A tyrosine on a loop marked one end of the binding site on the target, an AMP-dependent synthetase/ligase domain-containing protein from Pseudomonadota. From there the site ran along a helix bearing hydrophobic and basic side chains to a pair of strands.

Target sequence: MTETGAGAVICANQEPRKVGQNCLGRPTSDVQVRIVGENGKEVAVGCPGELLVRHAGADAKHGFFTEYYKDPEGTCAAWEGGWFHTGDIVRKDADGDMFFVDRKKNVIRRSGENIMAVEVESTLMRHPSVITAGVAAVNDGVRGEEVFACLVVEGGAEADRLRDIVKWCLTQIAYYKVPGFVASVSQLPLTATQKIQRSELKSLAADCFLTQTPLTRRC

The starting design was an 87-residue minibinder: MALRITEDDLVELFIEILEEIFEGPDGPRVRRSAENSRRYAEERGIDPEALVAFQRSPLGEELRRRYAKGERLDRRVVERIRRERRR

Nothing was measured at the bench: every structure and every effect on binding was a model's prediction.

At the start, binder residues 2 to 5 formed backbone hydrogen bonds with target Gly180, Val182, Thr213 and Leu215. The binder's first helix lay along the target helix, and its Phe54 and Ser57 met the target's tyrosine, Tyr175. Each trial edited the best design so far, called the parent.

Trial 1 made Gly45Tyr in a binder loop whose backbone hydrogen-bonded to target Gln172. The predicted effect on binding was neutral. Tyrosine kept the bond, as suits a main-chain contact, and added nothing new. The parent stayed.

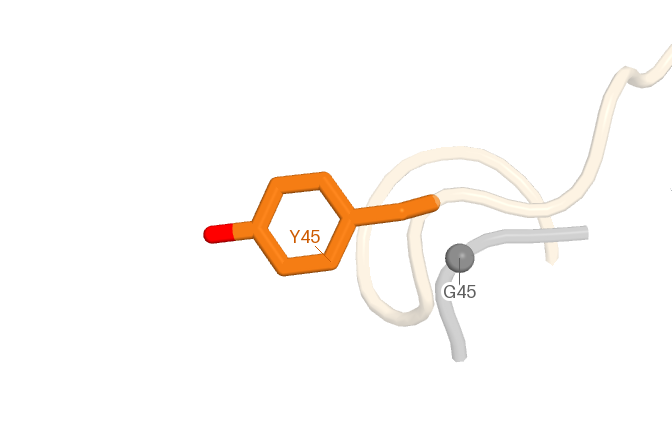
Gly45Tyr, with the old residue gray and the new one orange; target residues, blue in close-ups, were too distant to draw. Throughout, dashed lines are the polar contacts of just the one model drawn; the text goes by what most predictions agree on, which may be fewer bonds.

Trial 2 introduced Arg31Leu at a binder loop position with no lasting target contact. The model rated the binder more potent than the parent, and the edit was kept. Leucine formed no stable contact either, so the interface did not explain the gain.

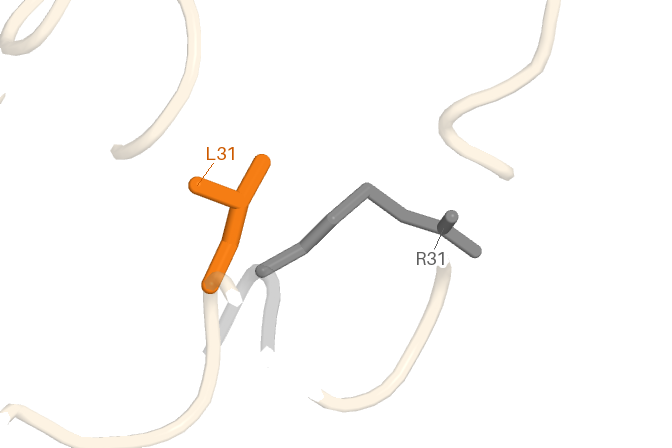
Arg31Leu, with no target residue near enough to draw.

In trial 3, Asp9Leu replaced a residue of the binder's first helix that rested against target Leu215. Modeling suggested that the binder retained its affinity, and the edit was set aside. Leucine still met Leu215. Elsewhere, binder Glu12 gained a salt bridge to target Arg163 and binder Leu13 reached target Val166, while binder Leu3 lost target Leu162. These shifts may have offset one another.

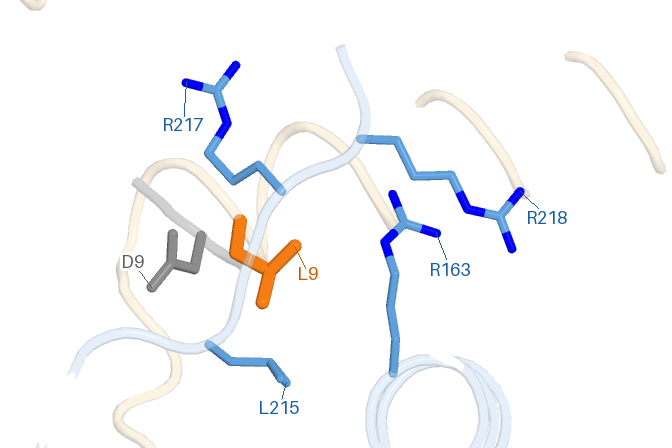
Asp9Leu with target Arg163, Leu215, Arg217 and Arg218.

Trial 4, Glu7Asp, shortened a first-helix acid that paired with target Arg143. Computed binding strength persisted, and the parent was unchanged. Aspartate formed the same salt bridge, probably because the flexible arginine could accommodate either length.

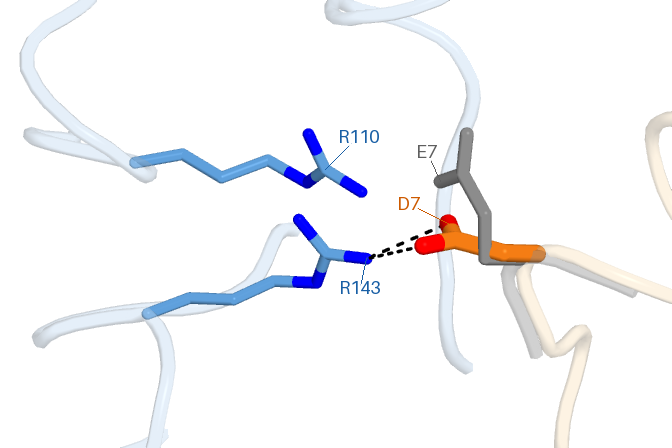
Glu7Asp with target Arg110 and Arg143.

Trial 5, Glu12Arg, reversed a first-helix charge that had no consistent partner on the target. The prediction was unfavorable, and the edit was dropped. Arginine only grazed target Thr216. With target Arg163 and Arg218 in the vicinity, trading an acid for a base may have introduced repulsion.

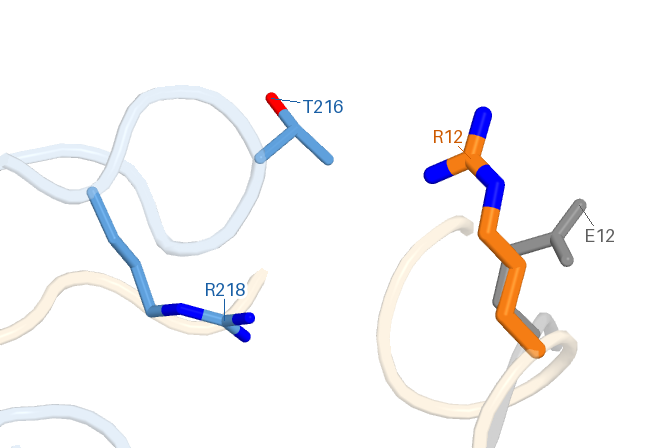
Glu12Arg with target Thr216 and Arg218.

Trial 6 combined Ala2Arg and Glu7Ser. In the binder's strand, Ala2 had sat against target Cys208 and Gln212 and paired its backbone with Thr213, while binder Glu7 had bridged to target Arg143. The variant was predicted to bind far less potently than the parent and was discarded. It could not be placed reliably on the target. Arginine may have crowded the strand, and serine could not form a salt bridge, but the two effects were not separated.

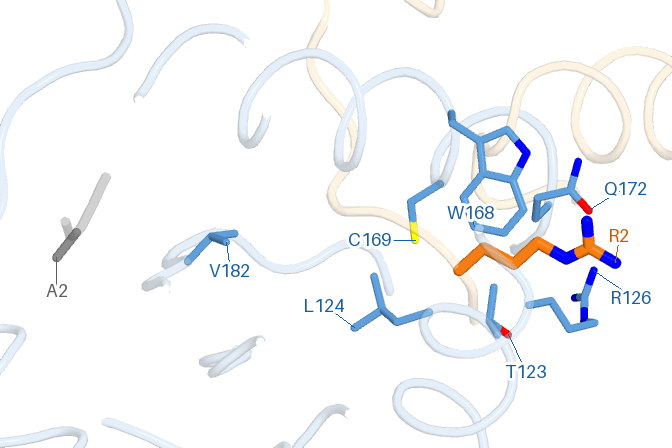
Ala2Arg, with the variant overlaid on the parent's pose, and target Thr123, Leu124, Arg126, Trp168, Cys169, Gln172 and Val182.

Trial 7 paired Glu16Tyr with Asp47Val. From the first helix, Glu16 had formed salt bridges with target Arg163 and Lys167. The binder's loop residue Asp47 had touched target Gln172 and bonded backbone to backbone with Thr171. Modeling suggested a large loss of affinity, and the parent stayed. No dependable binding mode emerged. Tyrosine lacked the charge to match the basic pair, and valine may have distorted the loop, so either or both could have been responsible.

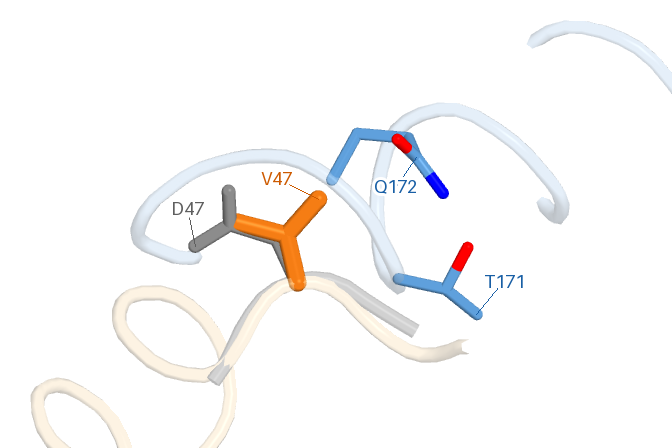
Asp47Val with target Thr171 and Gln172.

In trial 8, Glu61Arg changed a residue in the binder's fifth helix that did not engage the target. Predicted binding strength grew, and the variant became the parent. Arginine found no regular partner either, leaving the gain unexplained by contacts.

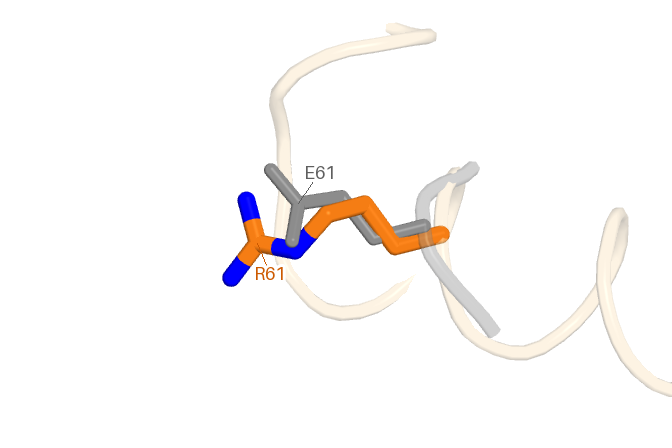
Glu61Arg, with no target residue within drawing range.

Trial 9 joined Phe14Gln to Ala41Leu. In the first helix, Phe14 had leaned on target Leu170 and Tyr175, whereas Ala41, in the binder's third helix, had no persistent target contact. The computed effect was favorable, and both edits were carried forward. Gln14 only brushed target Leu170, and binder Leu41 stayed off the interface. Binder Ile5 also lost packing with target Phe181 and Val182, and binder Asp9 lost a hydrogen bond to target Thr216. Since contacts thinned, the benefit may have arisen within the binder's fold, and neither edit could be credited alone.

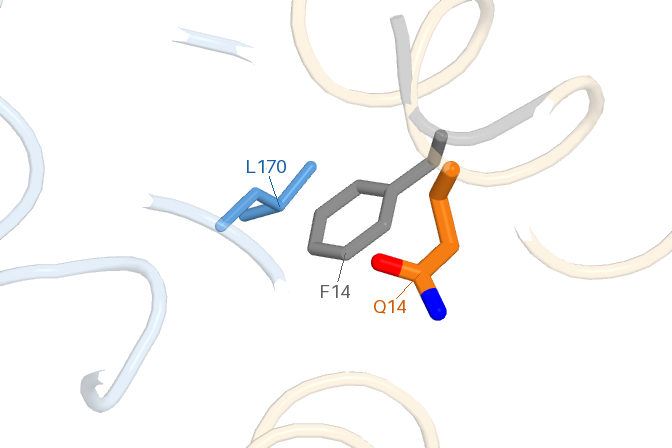
Phe14Gln with target Leu170, the old binder overlaid on the new pose.

Trial 10, Ala2Val, enlarged the strand alanine, which in the parent touched target Phe148, Cys208 and Gln212 and paired with Thr213. The binder was expected to be about as potent as the parent, which was retained. Valine preserved those contacts and added target Ala183, suggesting room for a slightly larger side chain but little reward for it.

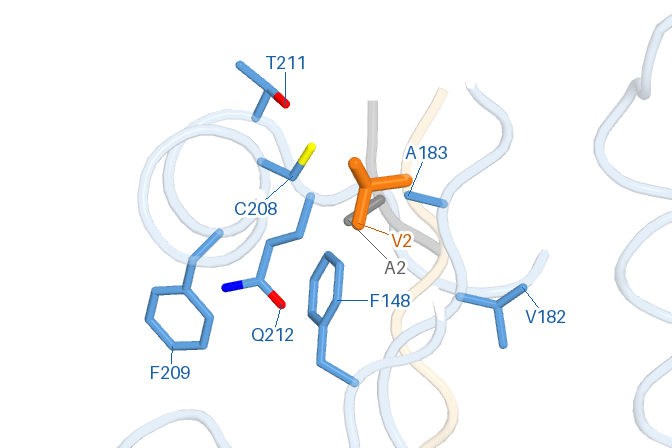
Ala2Val among target residues including Phe148, Ala183, Cys208 and Gln212.

Trial 11 made Ala2His and Arg38Tyr. Binder Ala2 again lay against target Phe148, Cys208 and Gln212, while Arg38, in the binder's third helix, had no settled target contact. Modeling indicated that affinity fell sharply, and both edits were dropped. The binder's placement became uncertain. As in trial 6, a bulky residue at position 2 may have obstructed strand pairing, although an effect of Arg38Tyr could not be excluded.

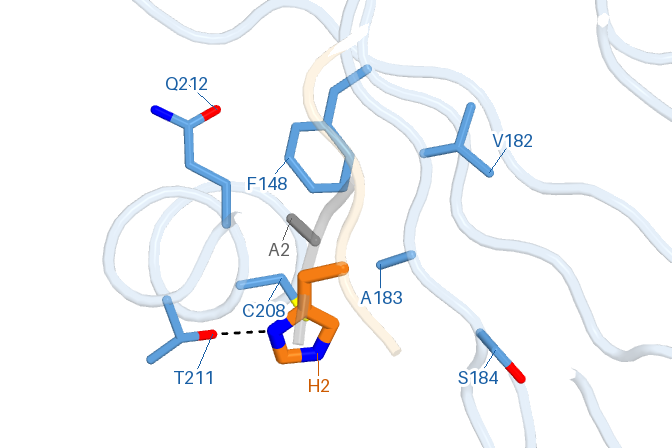
Ala2His among target residues including Phe148, Val182, Cys208 and Gln212.

Trial 12 introduced Ile81Arg in the binder's fifth helix, where isoleucine had no sustained contact with the target. Binding strengthened in the model, and the edit was kept. Arginine also stayed outside the interface. It may have suited the helix better than the β-branched isoleucine, but the contacts offered no explanation.

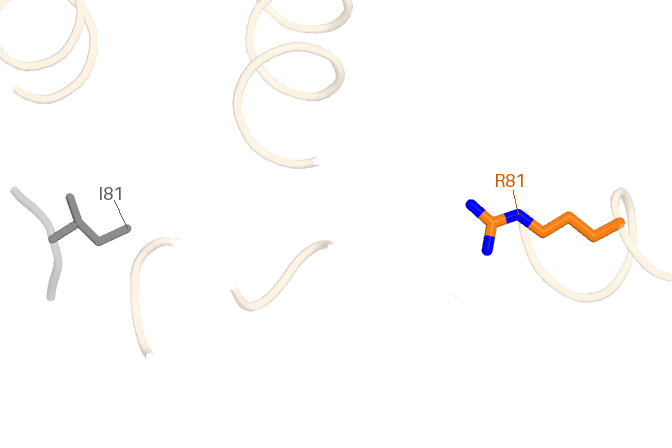
Ile81Arg, the old binder overlaid on the new pose, with no target residue close enough to show.

In trial 13, Ile15Ala trimmed a first-helix residue lacking a stable target contact. The prediction was neutral, and the parent stayed. Alanine made none either, suggesting that bulk here was dispensable.

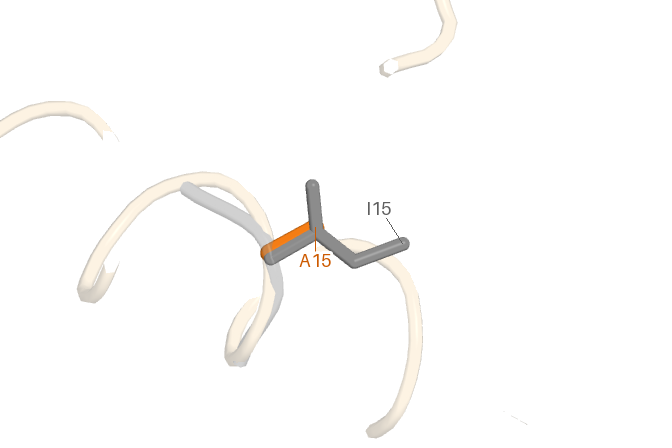
Ile15Ala, with no target residue in drawing range.

Trial 14, Asp8Glu, lengthened a first-helix acid with no regular target partner. Predicted potency roughly matched the parent's, and the edit was not adopted. Glutamate just reached target Arg218, probably too marginally for the opposite charges to help.

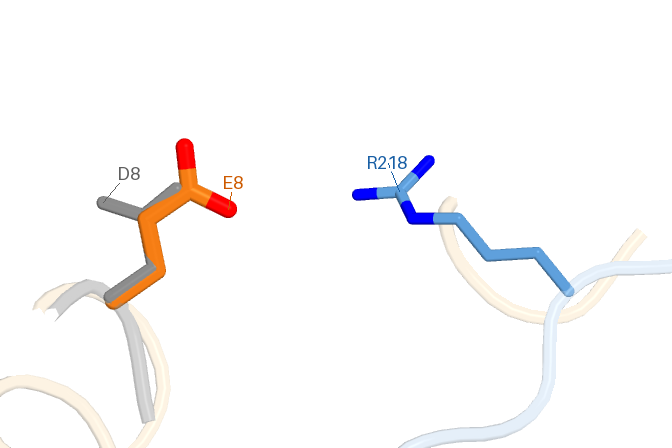
Asp8Glu with target Arg218.

Trial 15 made Leu3Asp in the binder's strand. Leucine had nestled among target Ala159, Leu162, Thr213 and Leu215, with its backbone bonded to Val182. Modeling suggested that the binder lost much of its affinity, and the edit was rejected. No trustworthy complex was obtained. Burying a charge in this largely hydrophobic pocket was probably costly enough to unseat the strand.

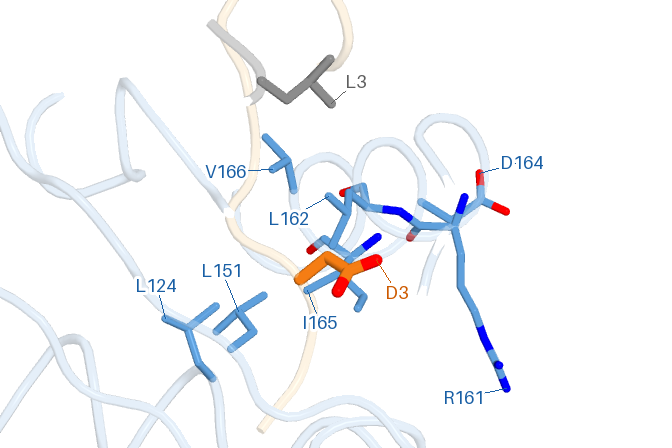
Leu3Asp, with the variant overlaid on the parent's pose, and target residues including Arg161, Leu162, Ile165 and Val166.

Trial 16, Leu3Ile, replaced the same pocket-filling leucine with its isomer. Computed binding strength held, and the parent stayed. Isoleucine kept target Ala159, Leu162 and the backbone bond to Val182, but not Thr213 or Leu215, and binder Asp8 gained a salt bridge to target Arg218. Hydrophobic character seemed to matter more than exact shape.

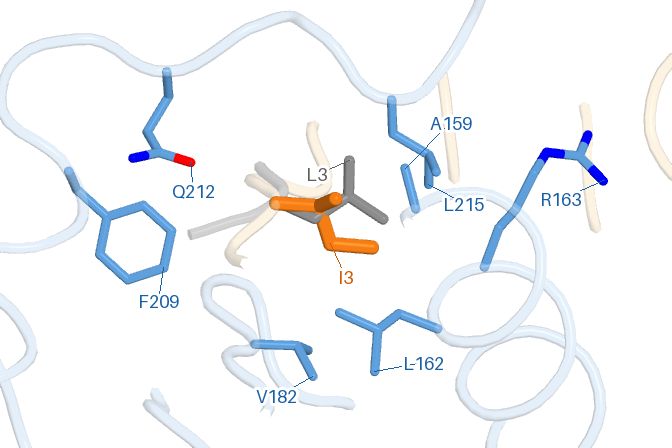
Leu3Ile among target residues including Ala159, Leu162, Val182 and Leu215.

Trial 17, Arg75Glu, reversed a fifth-helix charge outside the interface. The modeled effect was neutral, and the edit was left behind. Glutamate likewise made no lasting target contact, which may explain the indifference.

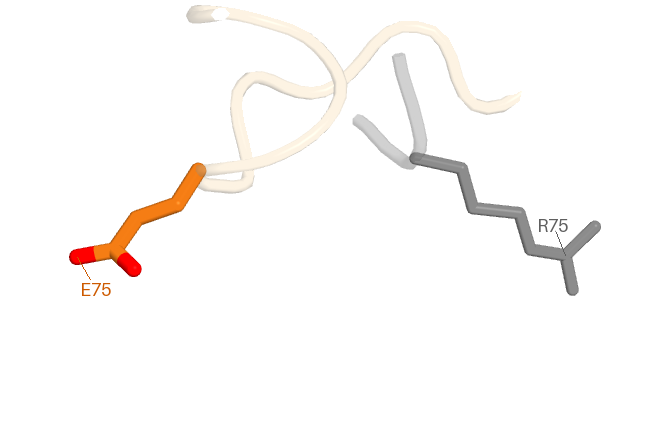
Arg75Glu, the old binder overlaid on the new pose, with no target residue near enough to show.

Trial 18 combined Leu3Arg and Ile46Val. Binder Leu3 had filled the pocket beside target Leu162, and the binder's loop residue Ile46 had rested on target Thr171. The variant was predicted to be far less potent than the parent and was discarded. The model could not dock it with confidence. A charge in the pocket was a plausible cause, given Leu3Asp, but the contribution of Ile46Val was not isolated.

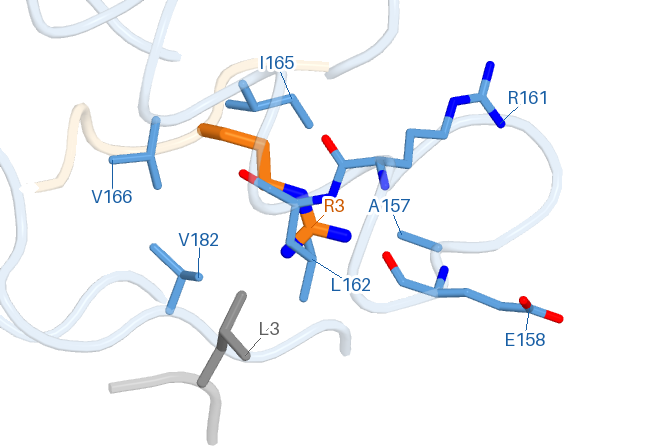
Leu3Arg, with the variant overlaid on the parent's pose, and target residues including Arg161, Leu162, Val166 and Val182.

The best design came from trial 12 and carried Phe14Gln, Arg31Leu, Ala41Leu, Glu61Arg and Ile81Arg: MALRITEDDLVELQIEILEEIFEGPDGPRVLRSAENSRRYLEERGIDPEALVAFQRSPLGRELRRRYAKGERLDRRVVERRRRERRR

It was predicted to bind far better than the starting design, with a confidently modeled interface. Binder Ile5 again touched target Val182, binder Asp9 again bonded to target Thr216, and binder Leu59 lay against target Tyr175.

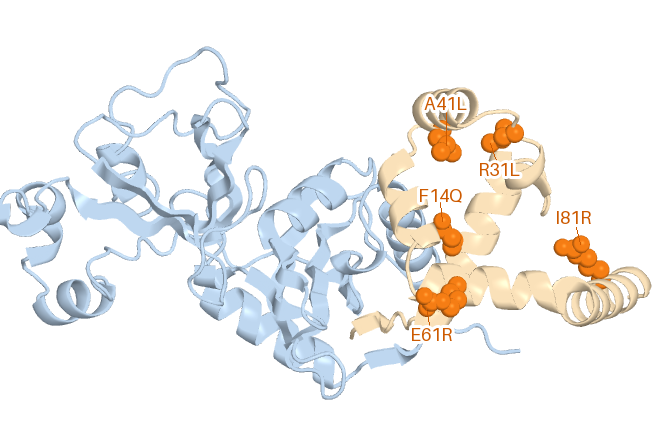
The final complex, with the target pale blue, the binder pale orange and side chains that differ from the start as orange spheres.

Overall, the predictions favored a binder whose residues 2 to 5 paired with the target's backbone, with a small side chain at position 2 (alanine or valine) and an aliphatic one at position 3 (leucine or isoleucine). Acids faced the target's basic residues: glutamate or aspartate at position 7 for Arg143, and glutamates at 16 and 20 for the Arg163 and Lys167 patch. Binder Ile5, Leu10, Leu13, Ile17 and Phe54 supplied hydrophobic packing around target Val166, Leu170 and Tyr175, although they were never varied. The gains came mostly from positions outside the interface, making the rest of the fold worth exploring. The predictions argued against charge at position 3 and arginine at 12. Less certainly, because the evidence came from paired edits, they also disfavored bulk at position 2, losing the acids at 7 and 16, and valine at 47.